# Fitting a minibinder to a leucine rich repeat variant protein

The target is a leucine rich repeat variant protein from Myxococcota, or possibly one domain of it. A 65-residue, three-helix minibinder covers a largely helical surface on it, where hydrophobic side chains lie among charged and polar ones.

Target sequence: MGPDHILPRLKAIRDARMRVLALVEGFREGDAGTWVEAFEAIVSRAHLVADPDALEALEAITHAAAEPGLSYEIKKAMYTAATERGMFAIARLFLSVSPNMAPDPQLKKALASERPLKPAGRPLTLGERKALARTHRREELLLLVRDPHPDVVAILLENPHVTETEILKIASTRPAVPASLAKLAAHPRWSVRHAVKRALVMNPSTPLADAIRIVTTLRAQELAELAADPALPEPLRRHAADLHAASQRRPQA

Starting binder: SKQEVAAEALRKGREIVEEADLESEDDREEARDELEEIFDEVASAYPENGRVVDILFFLFVAQLR

In silico complex, binder last:
Amino acid sequence: MGPDHILPRLKAIRDARMRVLALVEGFREGDAGTWVEAFEAIVSRAHLVADPDALEALEAITHAAAEPGLSYEIKKAMYTAATERGMFAIARLFLSVSPNMAPDPQLKKALASERPLKPAGRPLTLGERKALARTHRREELLLLVRDPHPDVVAILLENPHVTETEILKIASTRPAVPASLAKLAAHPRWSVRHAVKRALVMNPSTPLADAIRIVTTLRAQELAELAADPALPEPLRRHAADLHAASQRRPQA
Amino acid sequence: SKQEVAAEALRKGREIVEEADLESEDDREEARDELEEIFDEVASAYPENGRVVDILFFLFVAQLR
């Protein structure tokens, strides 16, 4: 499926799951710039006039962006194209460049949670959120992985029921608090995982010093991708380019 | 329907942001609290897709910065 005339094309597909699959296949064939421009038009119609066709299309797009079979390179291309164009709502769809989140049934049930984290009709205090971050219940964990506060993140990093999936959500979330990403970058168990390293260096909110340190452990192709990513700080892009150039030269001995 | 819940939330959200005094931090905080209450209803209508809720909520909250 191409990005042209997305709304009528999606509407012609009656099955919601088939809409998602059609978009995912289309993402593999199309130019990311053209796709994000089409998505921005849909988001604008949903936002400005509450167009029911645009709202239904947004459901399919959000599921397609989260599809486990969607390659990292496609997600990164979409994110880069959206940020280059100032389309930050669309960039947020692809911020989780790592969630190959095939929803397990428990996770899907948690996203269907009937309650937000407001048990008394009020926002939870920091202390309440920190206490809840020790939970074993995945529905609560899914809500807490979006909590930007570094103390909440620190507790989630030590929670034995948190998996790499949740950690990658934390690392890929935008906007992120730099202190929260710093705690992840320093974590002895999570920070050594390659997927976590990639997510951190590709998040513009990661403190520059941590990103520069992590980038030294990446492969040549990953260094080239970072060097070309305009969403990243110039010093990080330049450092990645220098490391890439060095990796293309033969080591001594 | 979930589309009707979302449409009502979007209309209310536009009114909240348009009526808020964006130079007043108290008004921005109150507008944010009102948006959160409205979007709790949207979250209930979209239980399997929190990303729709996140995107729509972000569009309003970004205007309050």

The binder's third helix rests on the target's Val43, His47, Leu58, Phe88, Ala89 and Leu93, while its first helix reaches Leu55 and Glu59. All structures and binding outcomes here are computed predictions, not measurements. Each design mutates the baseline, the best binder so far.

## 1. K2D+F58I

The binder's Lys2, in helix 1, forms a salt bridge with the target's Glu59. Its Phe58, in helix 3, packs against the target's Phe88, Ala89 and Arg92.

Predicted affinity falls sharply, and no reliable pose emerges. Charge repulsion and lost aromatic packing could each be responsible.

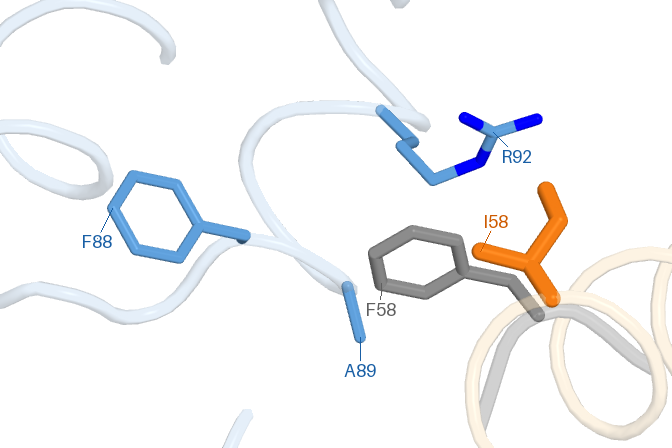
F58I on the baseline pose near Phe88, Ala89 and Arg92, with the old side chain gray, the new one orange and target residues blue. Dashes in these pictures mark polar contacts in a single prediction; the discussion ignores those that don't recur across predictions.

## 2. D54E+F58W

Both mutations enlarge helix 3 residues that contact the target's Arg92: Asp54 by a salt bridge, Phe58 by packing.

The design is predicted to bind far worse, with no dependable placement. Glutamate keeps the charge, so the bulky tryptophan is the likelier, though unproven, cause.

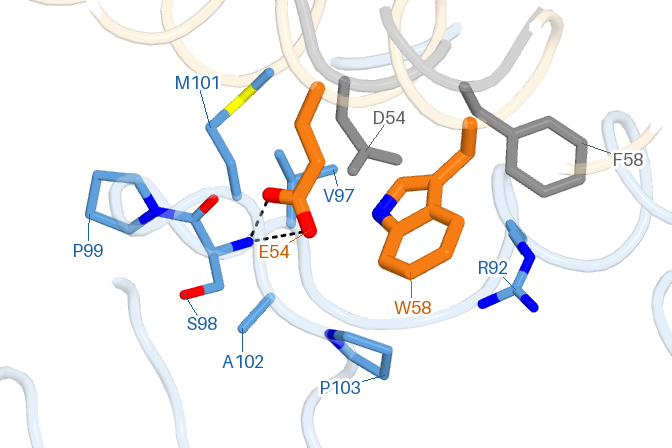
F58W and D54E with target residues including Arg92, Val97 and Pro99.

## 3. A7E

Ala7, in helix 1, only grazes the target's Ala50.

The predicted effect is negative, and the pose becomes uncertain. A long, charged side chain may fit poorly beside this nonpolar patch.

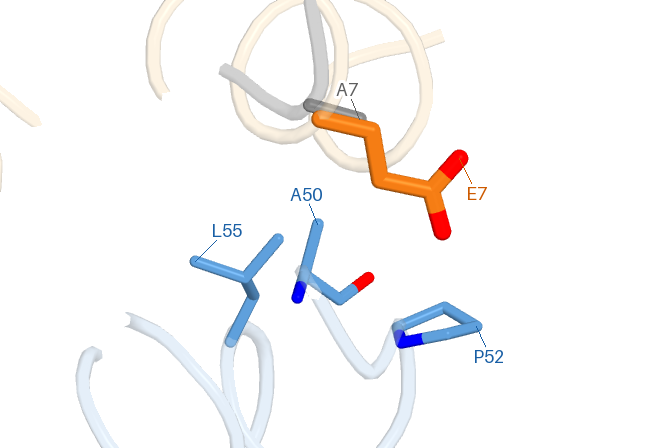
A7E on the baseline pose near the target's Ala50, Pro52 and Leu55.

## 4. P47L+D54A

The binder's Pro47 sits in a loop without lasting target contact, while Asp54 pairs with the target's Arg92.

Predicted affinity drops steeply, and the binder finds no clear pose. Alanine cannot form the salt bridge, but losing proline could also loosen the loop.

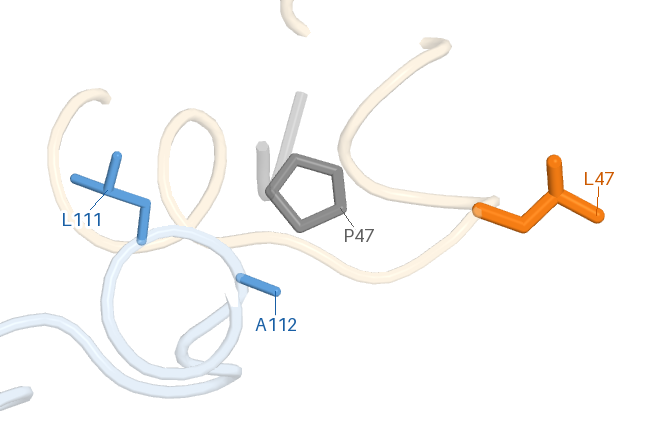
P47L on the baseline pose near the target's Leu111 and Ala112.

## 5. G50A

Gly50, at the start of helix 3, makes no persistent contact with the target.

This design is predicted to bind better and becomes the baseline. The alanine makes no steady contact either, but the pose shifts. The binder's Glu48 backbone hydrogen bonds to the target's His63, and Asn49 trades bonds with the target's Thr62 and His63 for closer engagement with Glu59. Alanine favors helices more than glycine does, so it may steady this junction.

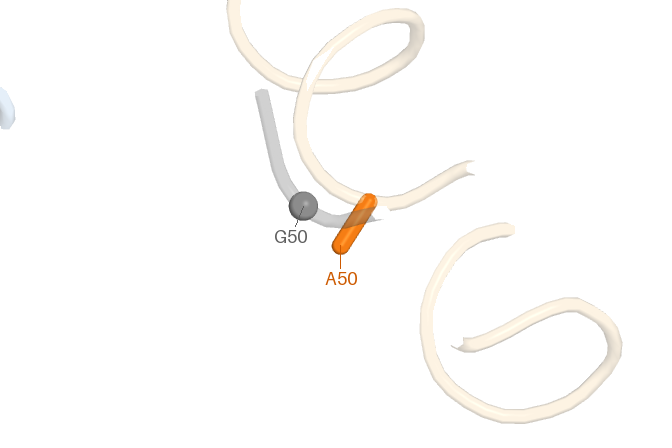
G50A, with no target residue near enough to draw.

## 6. A62Q

Ala62, late in helix 3, has no regular contact with the target.

Predicted affinity is essentially unchanged, so the baseline stays. Glutamine brushes the target's Ala110, while the binder's Gln63 loses a hydrogen bond to the target's His47. There seems to be room here, but little to gain.

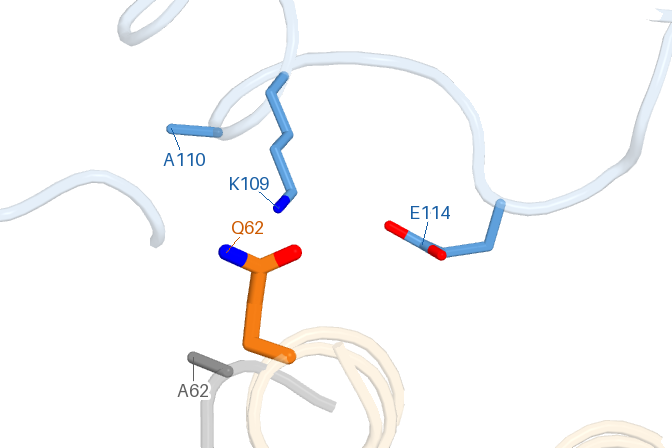
A62Q near the target's Lys109, Ala110 and Glu114.

## 7. R14H

Arg14, in helix 1, hydrogen bonds to the backbone of the target's Leu48.

Predicted affinity rises greatly, and His14 joins Ala50 in the baseline. The histidine bonds to the backbone of the target's His47 and packs against both His47 and Leu48. The pose shifts, bringing the binder's Arg32 against the target's Arg115. A compact ring that both packs and hydrogen bonds probably suits this spot better than a long, flexible chain.

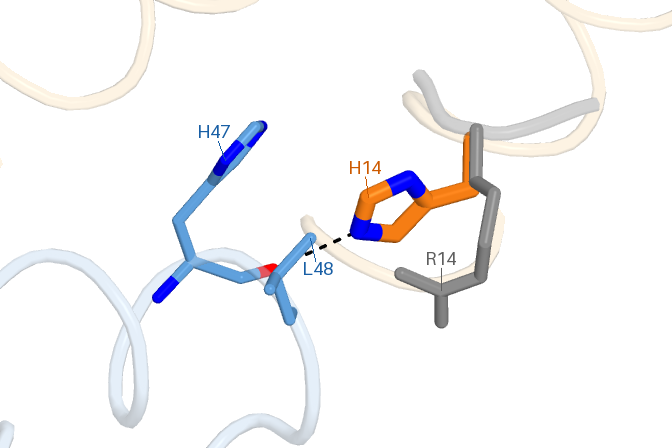
R14H beside the target's His47 and Leu48.

## 8. D54E+I55L

In helix 3, Asp54 pairs with the target's Arg92, and Ile55 packs against its Leu93.

The predicted effect is neutral, and neither mutation is kept. Glu54 preserves the salt bridge, and Leu55 also reaches the target's Val43 and Ala89. However, the binder's Arg32 and Asp33 lose the target's Arg115, perhaps cancelling the gain. That glutamate is tolerated here adds to the suspicion of tryptophan in design 2.

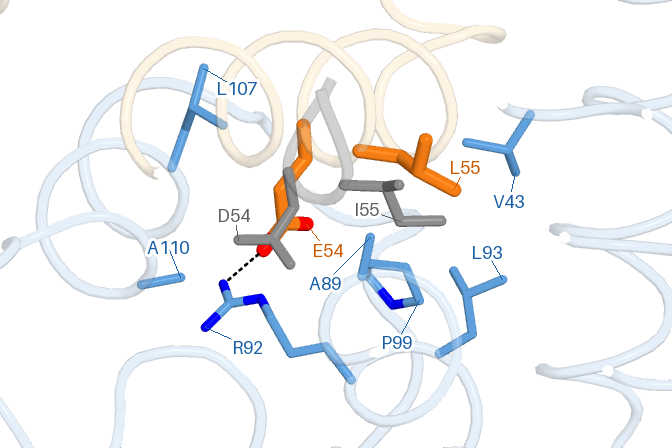
I55L and D54E with target residues including Val43, Ala89, Arg92 and Leu93.

## 9. L59V

Leu59, in helix 3, lies against the target's His47 and Ala89.

The variant is predicted to bind worse. Valine keeps His47 but loses Ala89, suggesting that it is too short to span the two target helices.

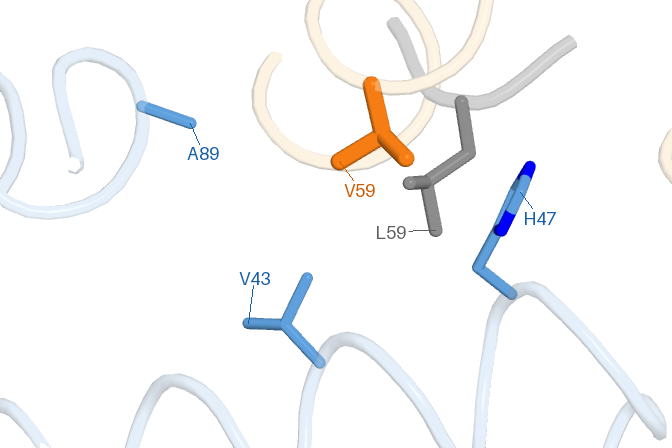
L59V near the target's Val43, His47 and Ala89.

## 10. R65I

The binder's last residue, Arg65, hydrogen bonds to the backbone of the target's Ala112.

Predicted affinity falls. Isoleucine packs against the target's Gln106 and Leu107 instead, and the binder's Arg32 slips off the target's Arg115. The new packing apparently does not replace the polar anchor.

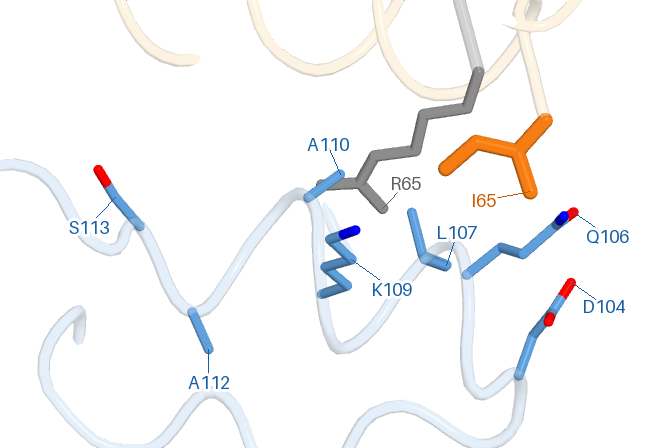
R65I with target residues including Gln106, Leu107 and Ala112.

## 11. F60L

Phe60, in helix 3, rests on the target's His47.

Predicted binding holds about level, and the mutation is set aside. Leucine still packs against His47, so an aromatic ring appears unnecessary here.

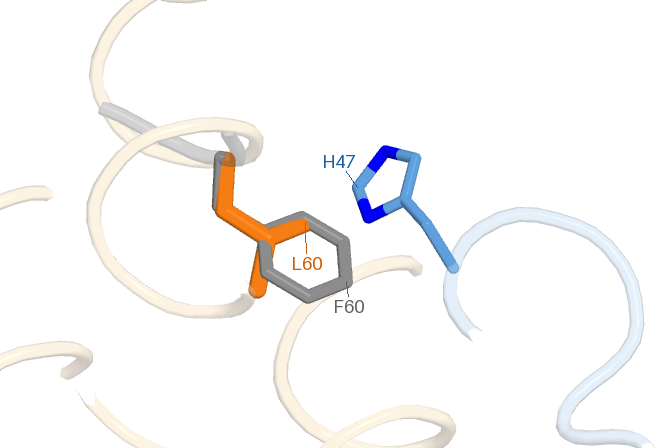
F60L beside the target's His47.

## 12. K2L+N49D

Two binder residues converge on the target's Glu59: Lys2 forms a salt bridge, and the loop residue Asn49 packs and hydrogen bonds.

The predicted effect is strongly negative, leaving no trustworthy pose. Together the mutations remove a positive charge and add a negative one beside the glutamate, which plausibly turns attraction into repulsion.

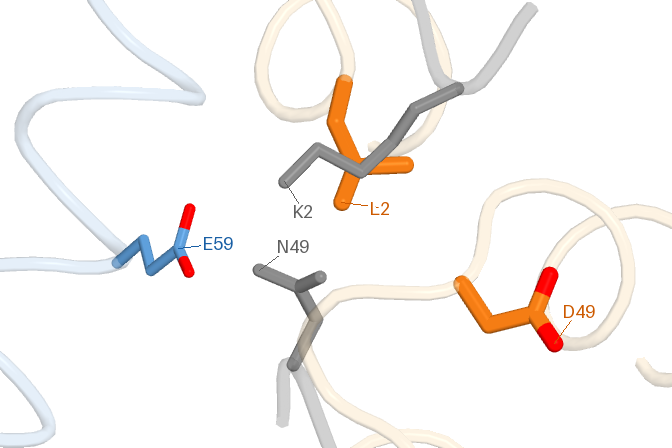
N49D and K2L on the baseline pose near the target's Glu59.

## 13. Q63G

Gln63, near the end of helix 3, touches the target's His47 only lightly.

The design is predicted to bind much worse and has no settled pose. So faint a contact does not explain this; glycine may instead fray the helix.

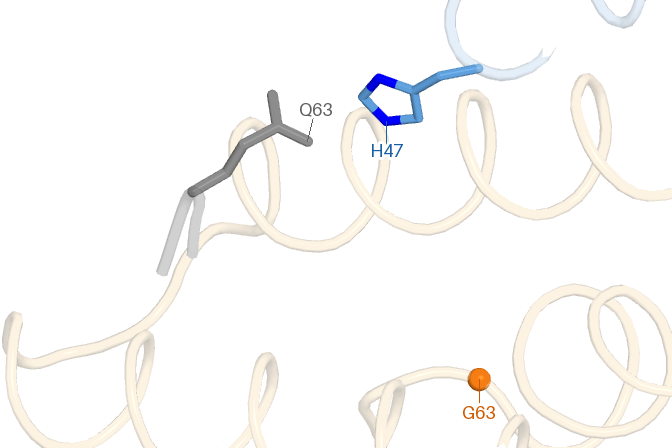
Q63G on the baseline pose near the target's His47.

## 14. L10D+D33E

Leu10, in helix 1, packs against the target's Ala50 and Leu55. Asp33, in helix 2, forms a salt bridge with its Arg115.

Predicted affinity falls a long way, with no convincing pose. Putting a charge into a hydrophobic contact seems more disruptive than lengthening an acid, though neither change is tested alone.

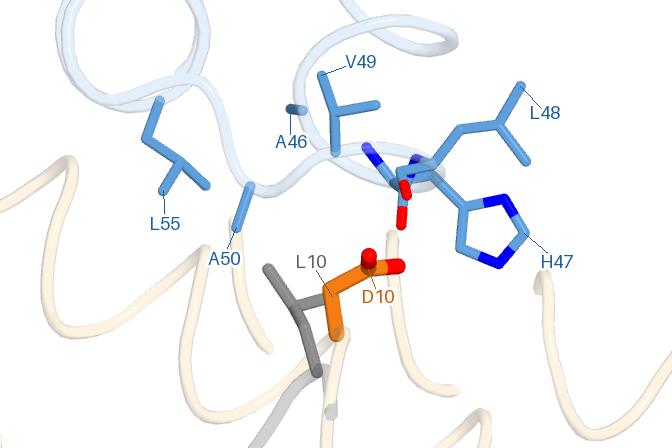
L10D on the baseline pose with target residues including His47, Ala50 and Leu55.

## 15. A43W

Ala43, in helix 2, has no sustained target contact.

The predicted effect is negative. Tryptophan just reaches the target's Arg146, while the pose shifts and the binder's Arg32 and Asp33 lose the target's Arg115. The added bulk may push helix 2 out of place.

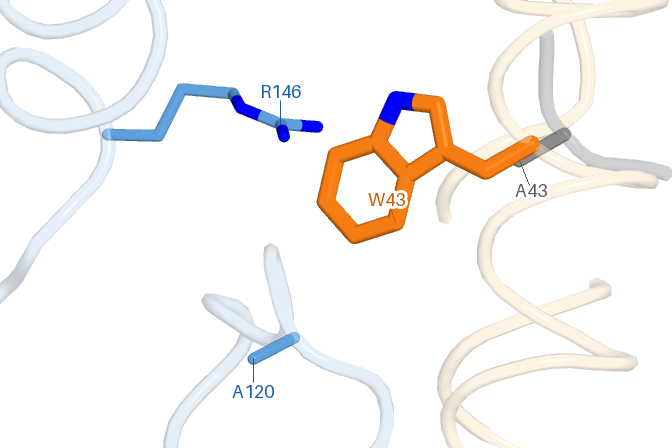
A43W near the target's Ala120 and Arg146.

## 16. V52A+L56I

In helix 3, Val52 packs against the target's Leu58 and Glu59, and Leu56 against its His47.

This pair is predicted to bind worse. Ala52 keeps only Leu58, whereas Ile56 adds the target's Ala46 and Leu58. The pose shifts, breaking contacts with the target's Arg115 and Thr62. Local gains may come at the expense of the wider fit.

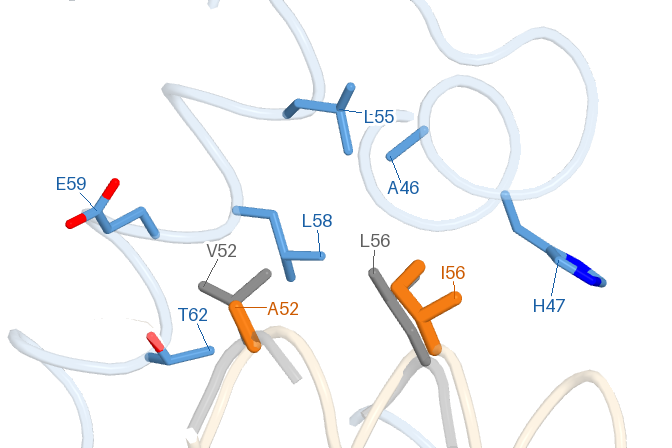
V52A and L56I with target residues including Ala46, His47, Leu58 and Glu59.

## 17. E36Q+A62Q

Glu36, in helix 2, skims the target's loop at Arg115, Pro116 and Leu117. Ala62 has no steady target contact.

Predicted affinity rises, and both mutations are kept. Gln36 hydrogen bonds to the backbone of the target's Pro116, while Gln62 grazes its Phe88 and Ala110. The binder's Val53 and Arg65 gain contacts with the target's Leu117 and Glu114, respectively.

An amide can donate a hydrogen bond to a backbone carbonyl, which a charged glutamate cannot. That points toward Gln36, as does the neutral result of A62Q on an earlier baseline, but E36Q is never tested alone.

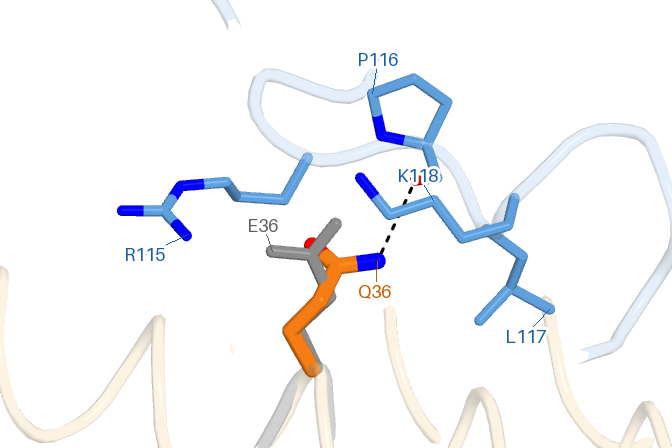
E36Q near the target's Arg115, Pro116, Leu117 and Lys118, with the preceding binder laid onto the new pose.

## What this target wants from a binder

The best design carries R14H+E36Q+G50A+A62Q. It is predicted to bind far better than the starting binder, with a confidently modelled interface.

Final binder: SKQEVAAEALRKGHEIVEEADLESEDDREEARDELQEIFDEVASAYPENARVVDILFFLFVQQLR

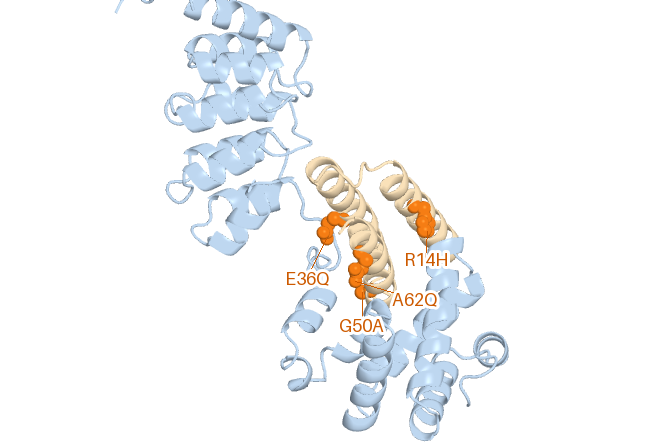
The final complex, with the target pale blue, the binder pale orange and side chains that differ from the start as orange spheres.

The predictions favor a hydrophobic center, with the binder's Leu10, Val52, Ile55, Leu56, Phe58, Leu59 and Phe60 covering the target's helices. Position 59 prefers leucine to valine, while position 60 accepts leucine or phenylalanine. Phenylalanine is the safest choice at 58, although its replacements come only in paired mutations. Histidine at 14, against the target's His47 and Leu48, gives the largest predicted gain.

Around this center, the predictions favor complementary polar groups: Lys2 and neutral Asn49 at the target's Glu59, and an acid at 54 facing its Arg92. The binder's Glu29, Arg32, Asp33, Gln36 and Arg65 hold the target's loop from Ala112 to Pro116. Alanine at 50 is favored even without steady contact.

The predictions argue against acids beside the target's Glu59 or its Ala50 and Leu55 patch, and against glycine at binder positions 50 and 63. They also disfavor tryptophan at 43 and isoleucine in place of Arg65, both of which make new contacts but loosen the modelled hold on the target's loop.